User: The target is acylphosphatase, with this sequence: METGGGDCVSRGAGQDLVAVVFEVHGRVQGVFFRVHTQEHAQHLGLTGWVQNMPGGTVKGEAEGPSAQVEKMLHWLRHVGSPQSRIDQLDILEKKSIAQRNYSSFEIIRKKRA

The starting antibody Fv is: VH: QVQLVQSGAEVKKPGSSVKVSCKASGGSLNHLAVSWVRQAPGQGLEWMGWIIPPFGLTNYAQKFQGRVIITADESSNTAYMELNSLKSEDTAVYYCAKKIYGPASGGDDDDYKIDVIWGQGTMVTVSS VL: DIVLTQTPLSLPVSLGDQASISCRSSQSLLDSDGDNQLHWYLQKPGQSPKLLIYKASNRASGVPDRFSGSGSGTDFTLKISRVEAEDLGVYFCSQTIPGSPITFGAGTKLELK

Predicted complex (target, then binder):
């Protein structure tokens, strides 16, 4: 059964909103990591993006309530997709934000357009 | 291949509770949500709620809020649905289900197929 | 909640006929990725539902090519080009728009005349 409807409808009303830029190292490409990340972000009510990087990592940004962002970071560090192996999660930037910069959580596809 | 095996049929009296189990094999429940869906005899499908096991996060359909408890146990790879204060209208087959992603031709993990794995169903009969 | 209205509710056919089933949504099922979050299931008597079509038009693994899905936004159609005995049963549409409860259509019973 596909899950829909996170109980967190994008309601980051400016309280405890954070933005985190992260990068995941390991066997994280070719293992459906980005679609799993997007699904979990949607369930947690997070906005942002995730992208396969040259060199084999997955990079992204998650915005939302601090507690929900921490749940996403835990998943990225310790669980991942079924076929992934997570060697390291880097937090490249973490800051409080007054409002979100993204309206959804998107997978950034291959360049070219 | 992931399979979901549910506990056996139950006969219950009004006012009691039932707890249905859903055990996964061939893969972990920890990667995506597990949903519970029921079907009264001769009726359509009704979503009850889901759990996302790694977050302990649940979402219940409003109709069942306050009566349903969905849990998951990582060590046994099993999800549970408990429905309290049973009424005769709760007579139904109860299913667990989960989405899985698999490879498609094409070579990029933007190319995937989706399937949904369902348990075999658990008949719960509520009668006085 | 997003309401899915299926027509017809009963569809008598002869083997070899083409069959067409409609699902109409009370609101658009097109998500921010450009995917329609509308899915089709078949439930044969005494069995669990089985996914046939996901995201409006994609066949699930093992589904014969006589099944096809089409439509976008609010109007969707499932077609069976040549009905076989194994196709008899009840067809449901379902939607999984993020942020909303999962819902199902009432079902269409495909049965022999």
């Amino acid at each position: 059964m596909e899950t829909g409807g996170g109980d967190c409808v994008s309601r980051g009303a400016g309280q405890d909103l954070v933005a985190v830029v992260f990068e995941v190292h390991g066997r994280v490409q070719g293992v459906f990591f980005r679609v799993h990340t997007q699904e979990h972000a949607q369930h947690l009510g997070l906005t942002g993006w995730v992208q396969n990087m040259p060199g084999g990592t997955v990079k992204g940004e998650a915005e939302g309530p601090s507690a929900q962002v921490e749940k996403m970071l835990h998943w990225l560090r310790h669980v991942g997709s079924p076929q992934s192996r997570i060697d390291q999660l880097d937090i490249l930037e973490k800051k409080s934000i007054a409002q979100r910069n993204y309206s959804s959580f998107e997978i950034i596809r291959k360049k070219r357009a | 291949q992931v399979q979901l095996v549910q506990s056996g049929a139950e006969v219950k009296k009004p006012g009691s509770s039932v707890k249905v189990s859903c055990k996964a094999s061939g893969g972990s429940l920890n990667h995506l949500a597990v949903s519970w869906v029921r079907q009264a005899p001769g009726q359509g499908l009704e979503w009850m709620g889901w759990i996302i096991p790694p977050f302990g996060l649940t979402n219940y359909a409003q109709k069942f809020q306050g009566r349903v408890i969905i849990t998951a146990d990582e060590s046994s790879n099993t999800a549970y649905m408990e429905l309290n204060s049973l009424k005769s209208e709760d007579t139904a087959v109860y299913y667990c289900a989960k989405k899985i992603y698999g490879p498609a031709s094409g070579g990029d993990d933007d190319d995937y197929k989706i399937d949904v794995i369902w348990g075999q169903g658990t008949m719960v009969t509520v009668s006085s | 909640d997003i309401v899915l209205t299926q027509t017809p509710l009963s569809l008598p056919v002869s083997l070899g006929d083409q069959a067409s089933i409609s699902c109409r949504s009370s609101q658009s099922l097109l998500d921010s990725d450009g995917d329609n979050q509308l899915h089709w299931y078949l439930q044969k008597p005494g069995q669990s539902p089985k996914l046939l079509i996901y995201k409006a038009s994609n066949r699930a693994s093992g589904v014969p090519d006589r099944f096809s899905g089409s439509g976008s936004g609010t109007d969707f159609t499932l077609k069976i080009s040549r009905v076989e005995a194994e196709d008899l049963g009840v067809y449901f549409c379902s939607q999984t728009i993020p942020g909303s409860p999962i819902t199902f259509g009432a079902g269409t019973k495909l049965e022999l005349k």

Where do they meet?

Expert: Mainly along the target's helix from F33 to H43, with the preceding loop, W75 and the loop around G80. All structures and binding outcomes here are predictions, not measurements. Numbering is sequential along each chain, and residues without a heavy-chain or light-chain label are the target's.

User: Characterise the effect of heavy-chain Y101G, D111E and I117Y together.

Expert: Predicted binding suffers greatly. Heavy-chain Y101, in CDR-H3, lies against F32, V35, H36 and E39 and hydrogen-bonds to E39, while the other edited residues have no steady contact. Losing that ring is a plausible cause, but the edits come together and the variant cannot be placed reliably.

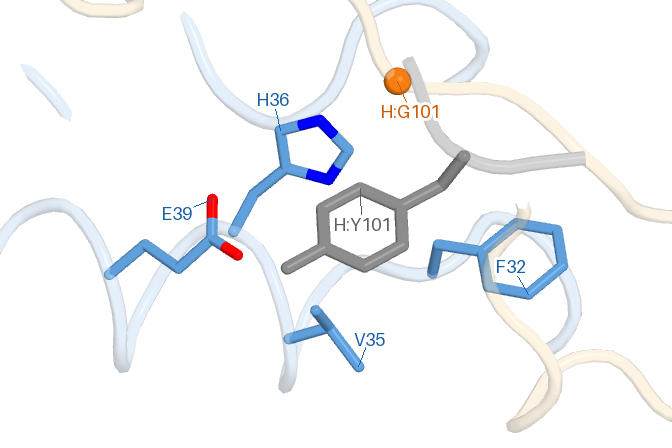
Heavy-chain Y101G beside F32, V35, H36 and E39, with the old side chain gray, the new one orange and target residues blue. The close-ups each come from a single predicted structure, whose polar contacts are dashed; the text goes by what most predictions agree on, which may be fewer bonds.

User: Does heavy-chain P103Y favour or disfavour binding?

Expert: It favours predicted binding and becomes the best design so far. The CDR-H3 proline rests against F32. Tyrosine keeps that contact and adds a hydrogen bond to the G30 backbone, which may contribute to the gain.

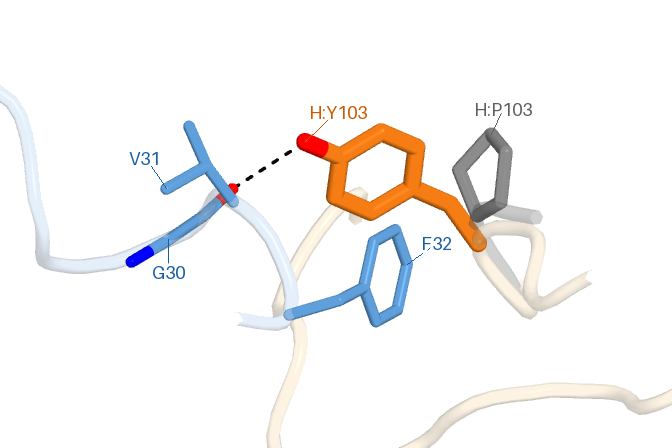
Heavy-chain P103Y beside G30, V31 and F32.

User: Does heavy-chain F55Y with light-chain P98I outperform the best design so far?

Expert: Yes, it is predicted to, and both edits carry forward. In CDR-H2, tyrosine keeps the phenylalanine's contacts with H40, L44 and K71 and adds a hydrogen bond to H40, but leaves W75. In CDR-L3, isoleucine sits against Q42, which proline only grazes. Heavy-chain Y103 also gains a hydrogen bond to Q83. Neither edit can be credited alone.

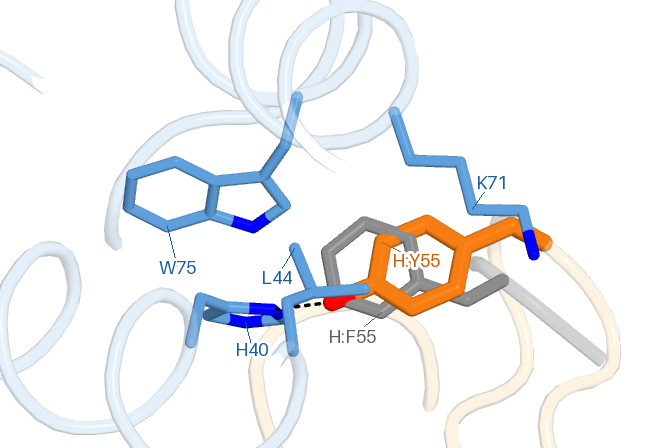
Heavy-chain F55Y among H40, L44, K71 and W75.

User: What effect do heavy-chain L32F and D109T have?

Expert: Modelled binding suffers badly, and no dependable pose emerges. Heavy-chain L32, in CDR-H1, lies against H36 and E39. Heavy-chain D109, in CDR-H3, hydrogen-bonds to the backbone of G30, V31 and F32 and forms a salt bridge with R34. Phenylalanine might crowd the helix, and threonine lacks the charge, so either could be responsible.

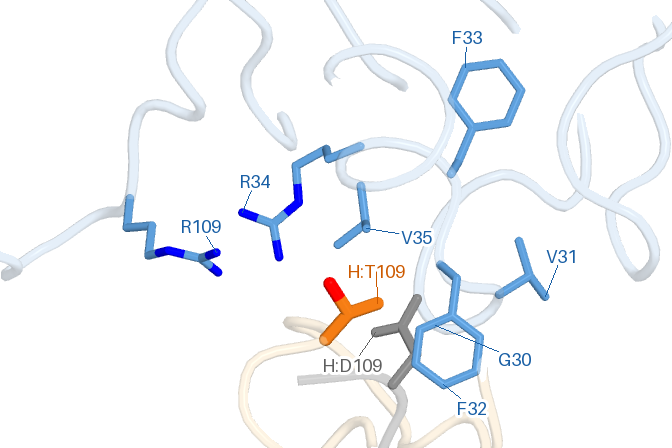
Heavy-chain D109T near G30, V31, F32 and R34.

User: Comment on whether heavy-chain Y55G, Y103D and D110N favour binding.

Expert: They strongly disfavour it in the prediction, and the pose shifts. Heavy-chain G55 gives up H40, L44 and K71. Heavy-chain D103 still touches F32 but loses the hydrogen bonds to G30 and Q83. Heavy-chain N110, being neutral, loses the salt bridges with R34 and R109. The separate costs are unknown.

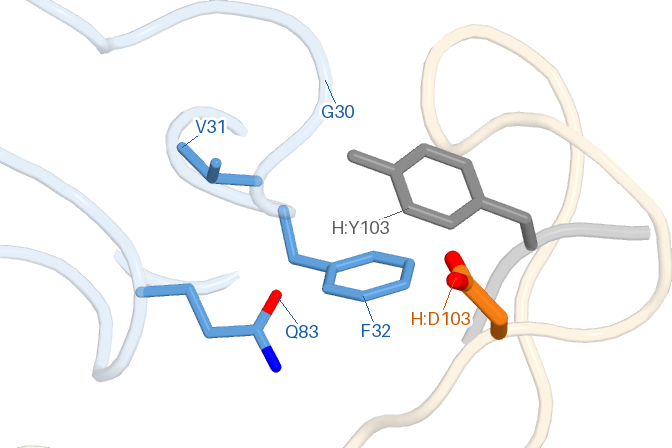
Heavy-chain Y103D near G30, V31, F32 and Q83.

User: Does light-chain G99N beat the best design so far?

Expert: No, predicted performance is on par, and the edit is not kept. Neither residue makes steady target contact from this CDR-L3 position. Heavy-chain Y103 loses its hydrogen bond to Q83, apparently at little cost.

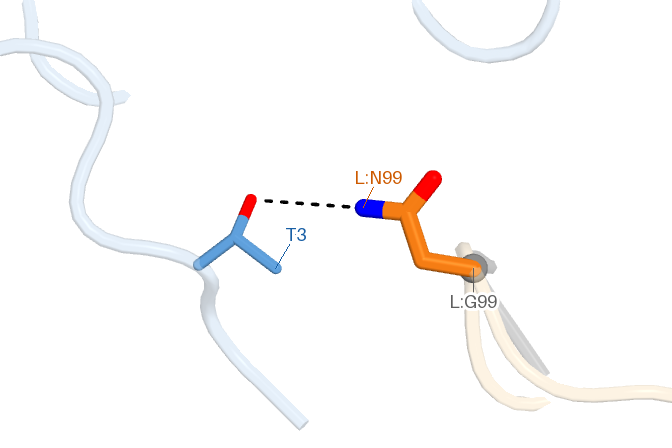
Light-chain G99N near T3.

User: Characterise the effect of heavy-chain H31N and Y55F with light-chain S100T.

Expert: Predicted binding improves, making this the best design so far. In CDR-H1, histidine touches S81 and P82 and bonds to H40 through its own backbone. Asparagine instead hydrogen-bonds to H40 and W75 and rests against W75, keeping the bond to the G80 backbone. Heavy-chain F55 gives up its hydrogen bond to H40 but regains W75, as does heavy-chain P54. Light-chain T100 pairs backbone to backbone with G5, where serine has no steady contact. Closer engagement of W75 may help, though no edit is isolated.

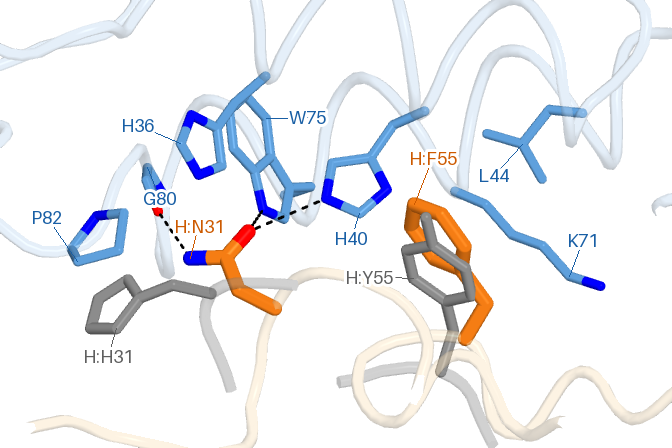
Heavy-chain H31N and Y55F around H40, L44, W75 and G80.

User: Do heavy-chain D109G and light-chain G99D favour or disfavour binding?

Expert: They disfavour computed binding. Glycine only brushes G30, F32 and R34, losing the aspartate's hydrogen bonds and salt bridge. Light-chain D99 remains marginal, now near G4, G5 and D7. The missing heavy-chain carboxylate seems the likelier cause.

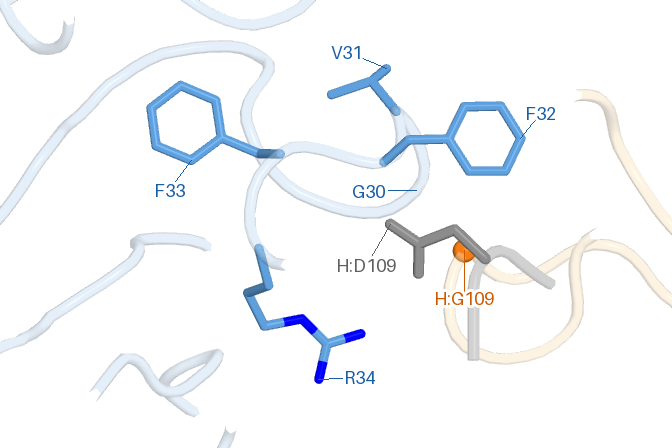
Heavy-chain D109G beside G30, V31, F32 and R34.

User: Does heavy-chain Y103G outperform the best design so far?

Expert: No, it is predicted to be about level, so tyrosine stays. Glycine loses the G30 hydrogen bond and most of the F32 contact, while light-chain T100 gains a backbone bond with G6. The tyrosine's contacts therefore look dispensable here. Its earlier gain may partly reflect removing a rigid proline, although other positions have changed since.

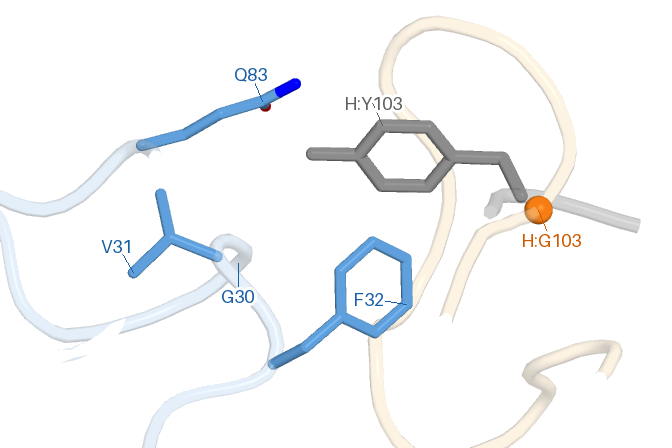
Heavy-chain Y103G near G30, V31, F32 and Q83.

User: What is the effect of light-chain I98V?

Expert: Modelled binding is essentially unaltered, and isoleucine stays. The shorter valine only skims Q42 and H43, while heavy-chain Y101 settles against E39. Close packing on Q42 seems to matter little.

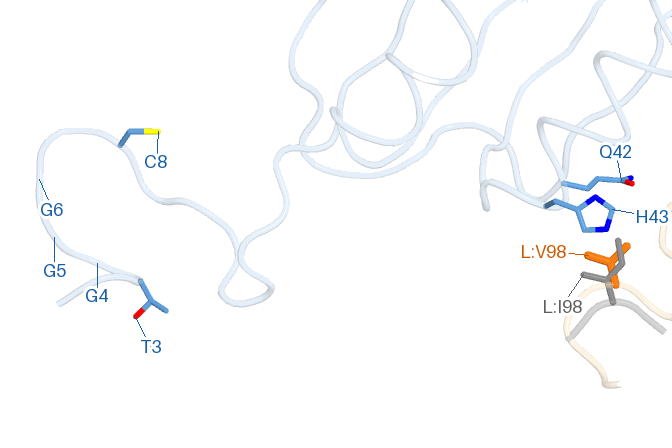
Light-chain I98V near G5, G6, Q42 and H43.

User: Do heavy-chain D109V and light-chain I98F and G99D favour binding?

Expert: They heavily disfavour predicted binding. Valine touches G30 but cannot reproduce the aspartate's hydrogen bonds or salt bridge. Light-chain F98 reaches beyond Q42 to G5, G6 and R11, while light-chain D99 comes near the like-charged D7. Heavy-chain N31 also loses W75. Lost polar contacts and charge repulsion may both contribute.

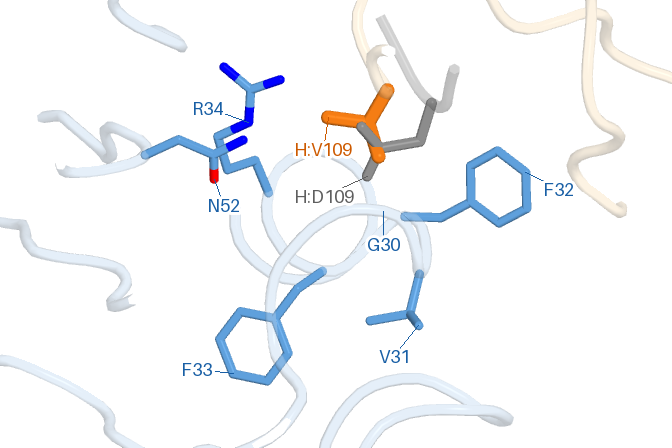
Heavy-chain D109V beside G30, V31, F32 and R34.

User: Is heavy-chain L57A an advance on the best design so far?

Expert: No, the prediction puts them on par, and leucine is retained. It makes only a glancing contact with H43 from CDR-H2, and alanine makes no steady one, so there is probably little to lose.

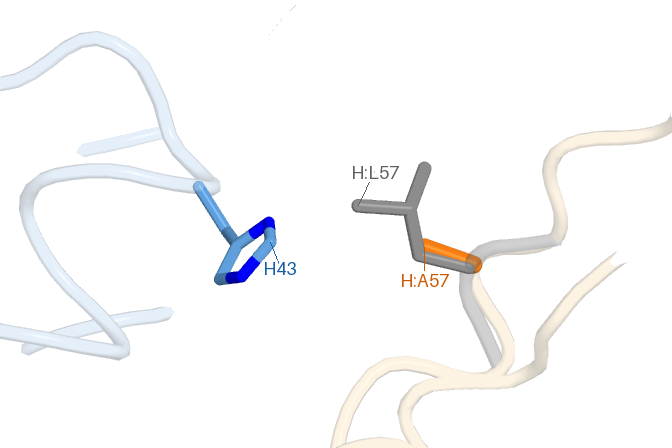
Heavy-chain L57A near H43.

User: Characterise the effect of heavy-chain N31H and Y103P with light-chain D33N.

Expert: Predicted binding suffers. Heavy-chain H31 returns to S81 and P82, giving up W75, and heavy-chain P103 keeps F32 but loses the G30 hydrogen bond. In CDR-L1, asparagine trades the aspartate's hydrogen bond to Q42 for faint contacts. The heavy-chain edits undo parts of earlier gains, which fits the decline without pinning it on either.

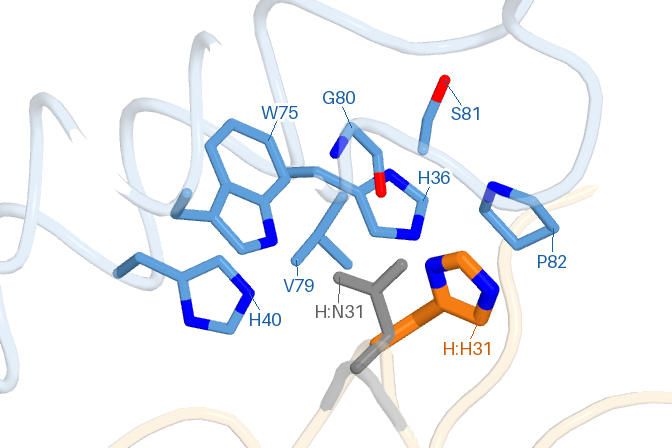
Heavy-chain N31H near H40, W75, G80, S81 and P82.

User: Comment on whether heavy-chain N30L and D109L favour binding.

Expert: They are predicted to disfavour it sharply. Heavy-chain N30, in CDR-H1, merely grazes V79, and leucine loses that touch. Heavy-chain L109 scarcely meets G30 and R34, and heavy-chain D110 loses its salt bridge with R109. A hydrocarbon side chain probably suits this polar site poorly.

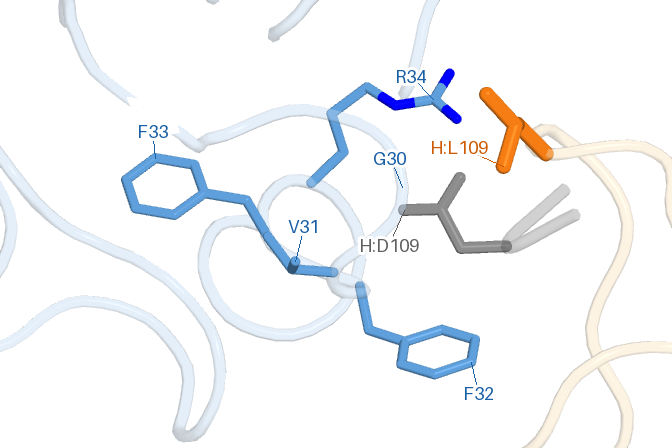
Heavy-chain D109L beside G30, V31, F32 and R34.

User: Does light-chain T100L outperform the best design so far?

Expert: No, computed binding is about the same, and threonine stays. Leucine loses the backbone hydrogen bond with G5 and has no steady contact, suggesting that this bond adds little.

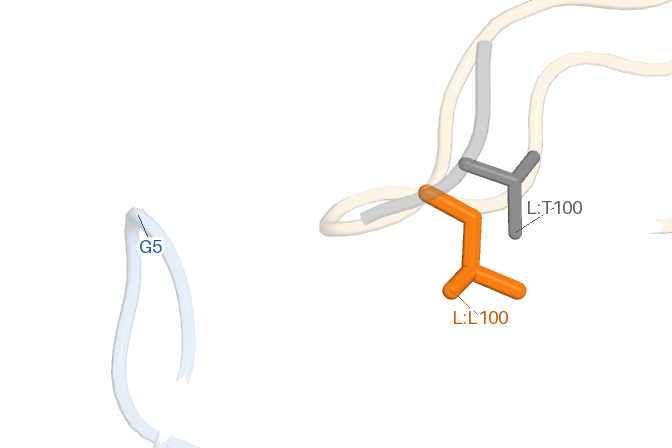
Light-chain T100L near G5.

User: Which design is best overall?

Expert: The one carrying heavy-chain H31N and P103Y and light-chain P98I and S100T, with heavy-chain F55 restored. It is predicted to bind far better than the start, with a confidently modelled interface. Its sequence is: VH: QVQLVQSGAEVKKPGSSVKVSCKASGGSLNNLAVSWVRQAPGQGLEWMGWIIPPFGLTNYAQKFQGRVIITADESSNTAYMELNSLKSEDTAVYYCAKKIYGYASGGDDDDYKIDVIWGQGTMVTVSS VL: DIVLTQTPLSLPVSLGDQASISCRSSQSLLDSDGDNQLHWYLQKPGQSPKLLIYKASNRASGVPDRFSGSGSGTDFTLKISRVEAEDLGVYFCSQTIIGTPITFGAGTKLELK

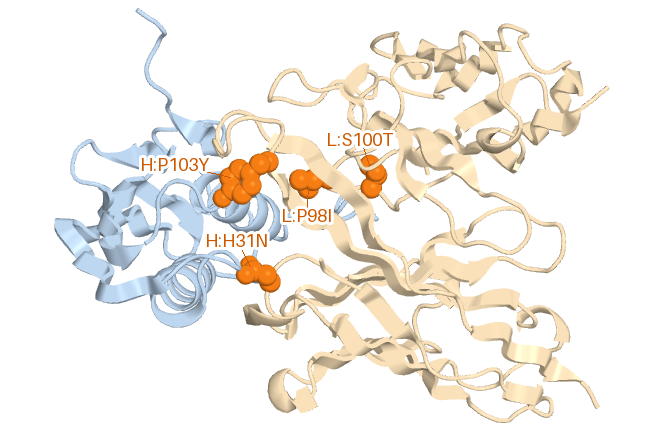
The final complex, with the target pale blue, the binder pale orange and side chains that differ from the start as orange spheres.

User: What does this target want from a binder?

Expert: The predictions favour aspartate at heavy-chain 109, where a carboxylate can meet both the G30 to F32 backbone and R34. Every variant replacing it fares worse, though each carries other edits. With the same caveat, they favour an acidic heavy-chain D110 facing R34 and R109, heavy-chain Y101 along the helix, and an aromatic ring at heavy-chain 55 against H40 and L44. The small, polar heavy-chain N31 appears to suit H40 and W75.

Heavy-chain K99 pairs with E2 and E39, and both antibody chains surround M1, but no variant edits those residues. Heavy-chain 103 takes tyrosine or glycine, with proline less favoured. Heavy-chain 57 and light-chain 98, 99 and 100 tolerate the single edits tried.

The predictions argue against neutralising the aspartates facing R34, stripping the rings at heavy-chain 55 and 101, and, more tentatively, placing a negative charge beside D7.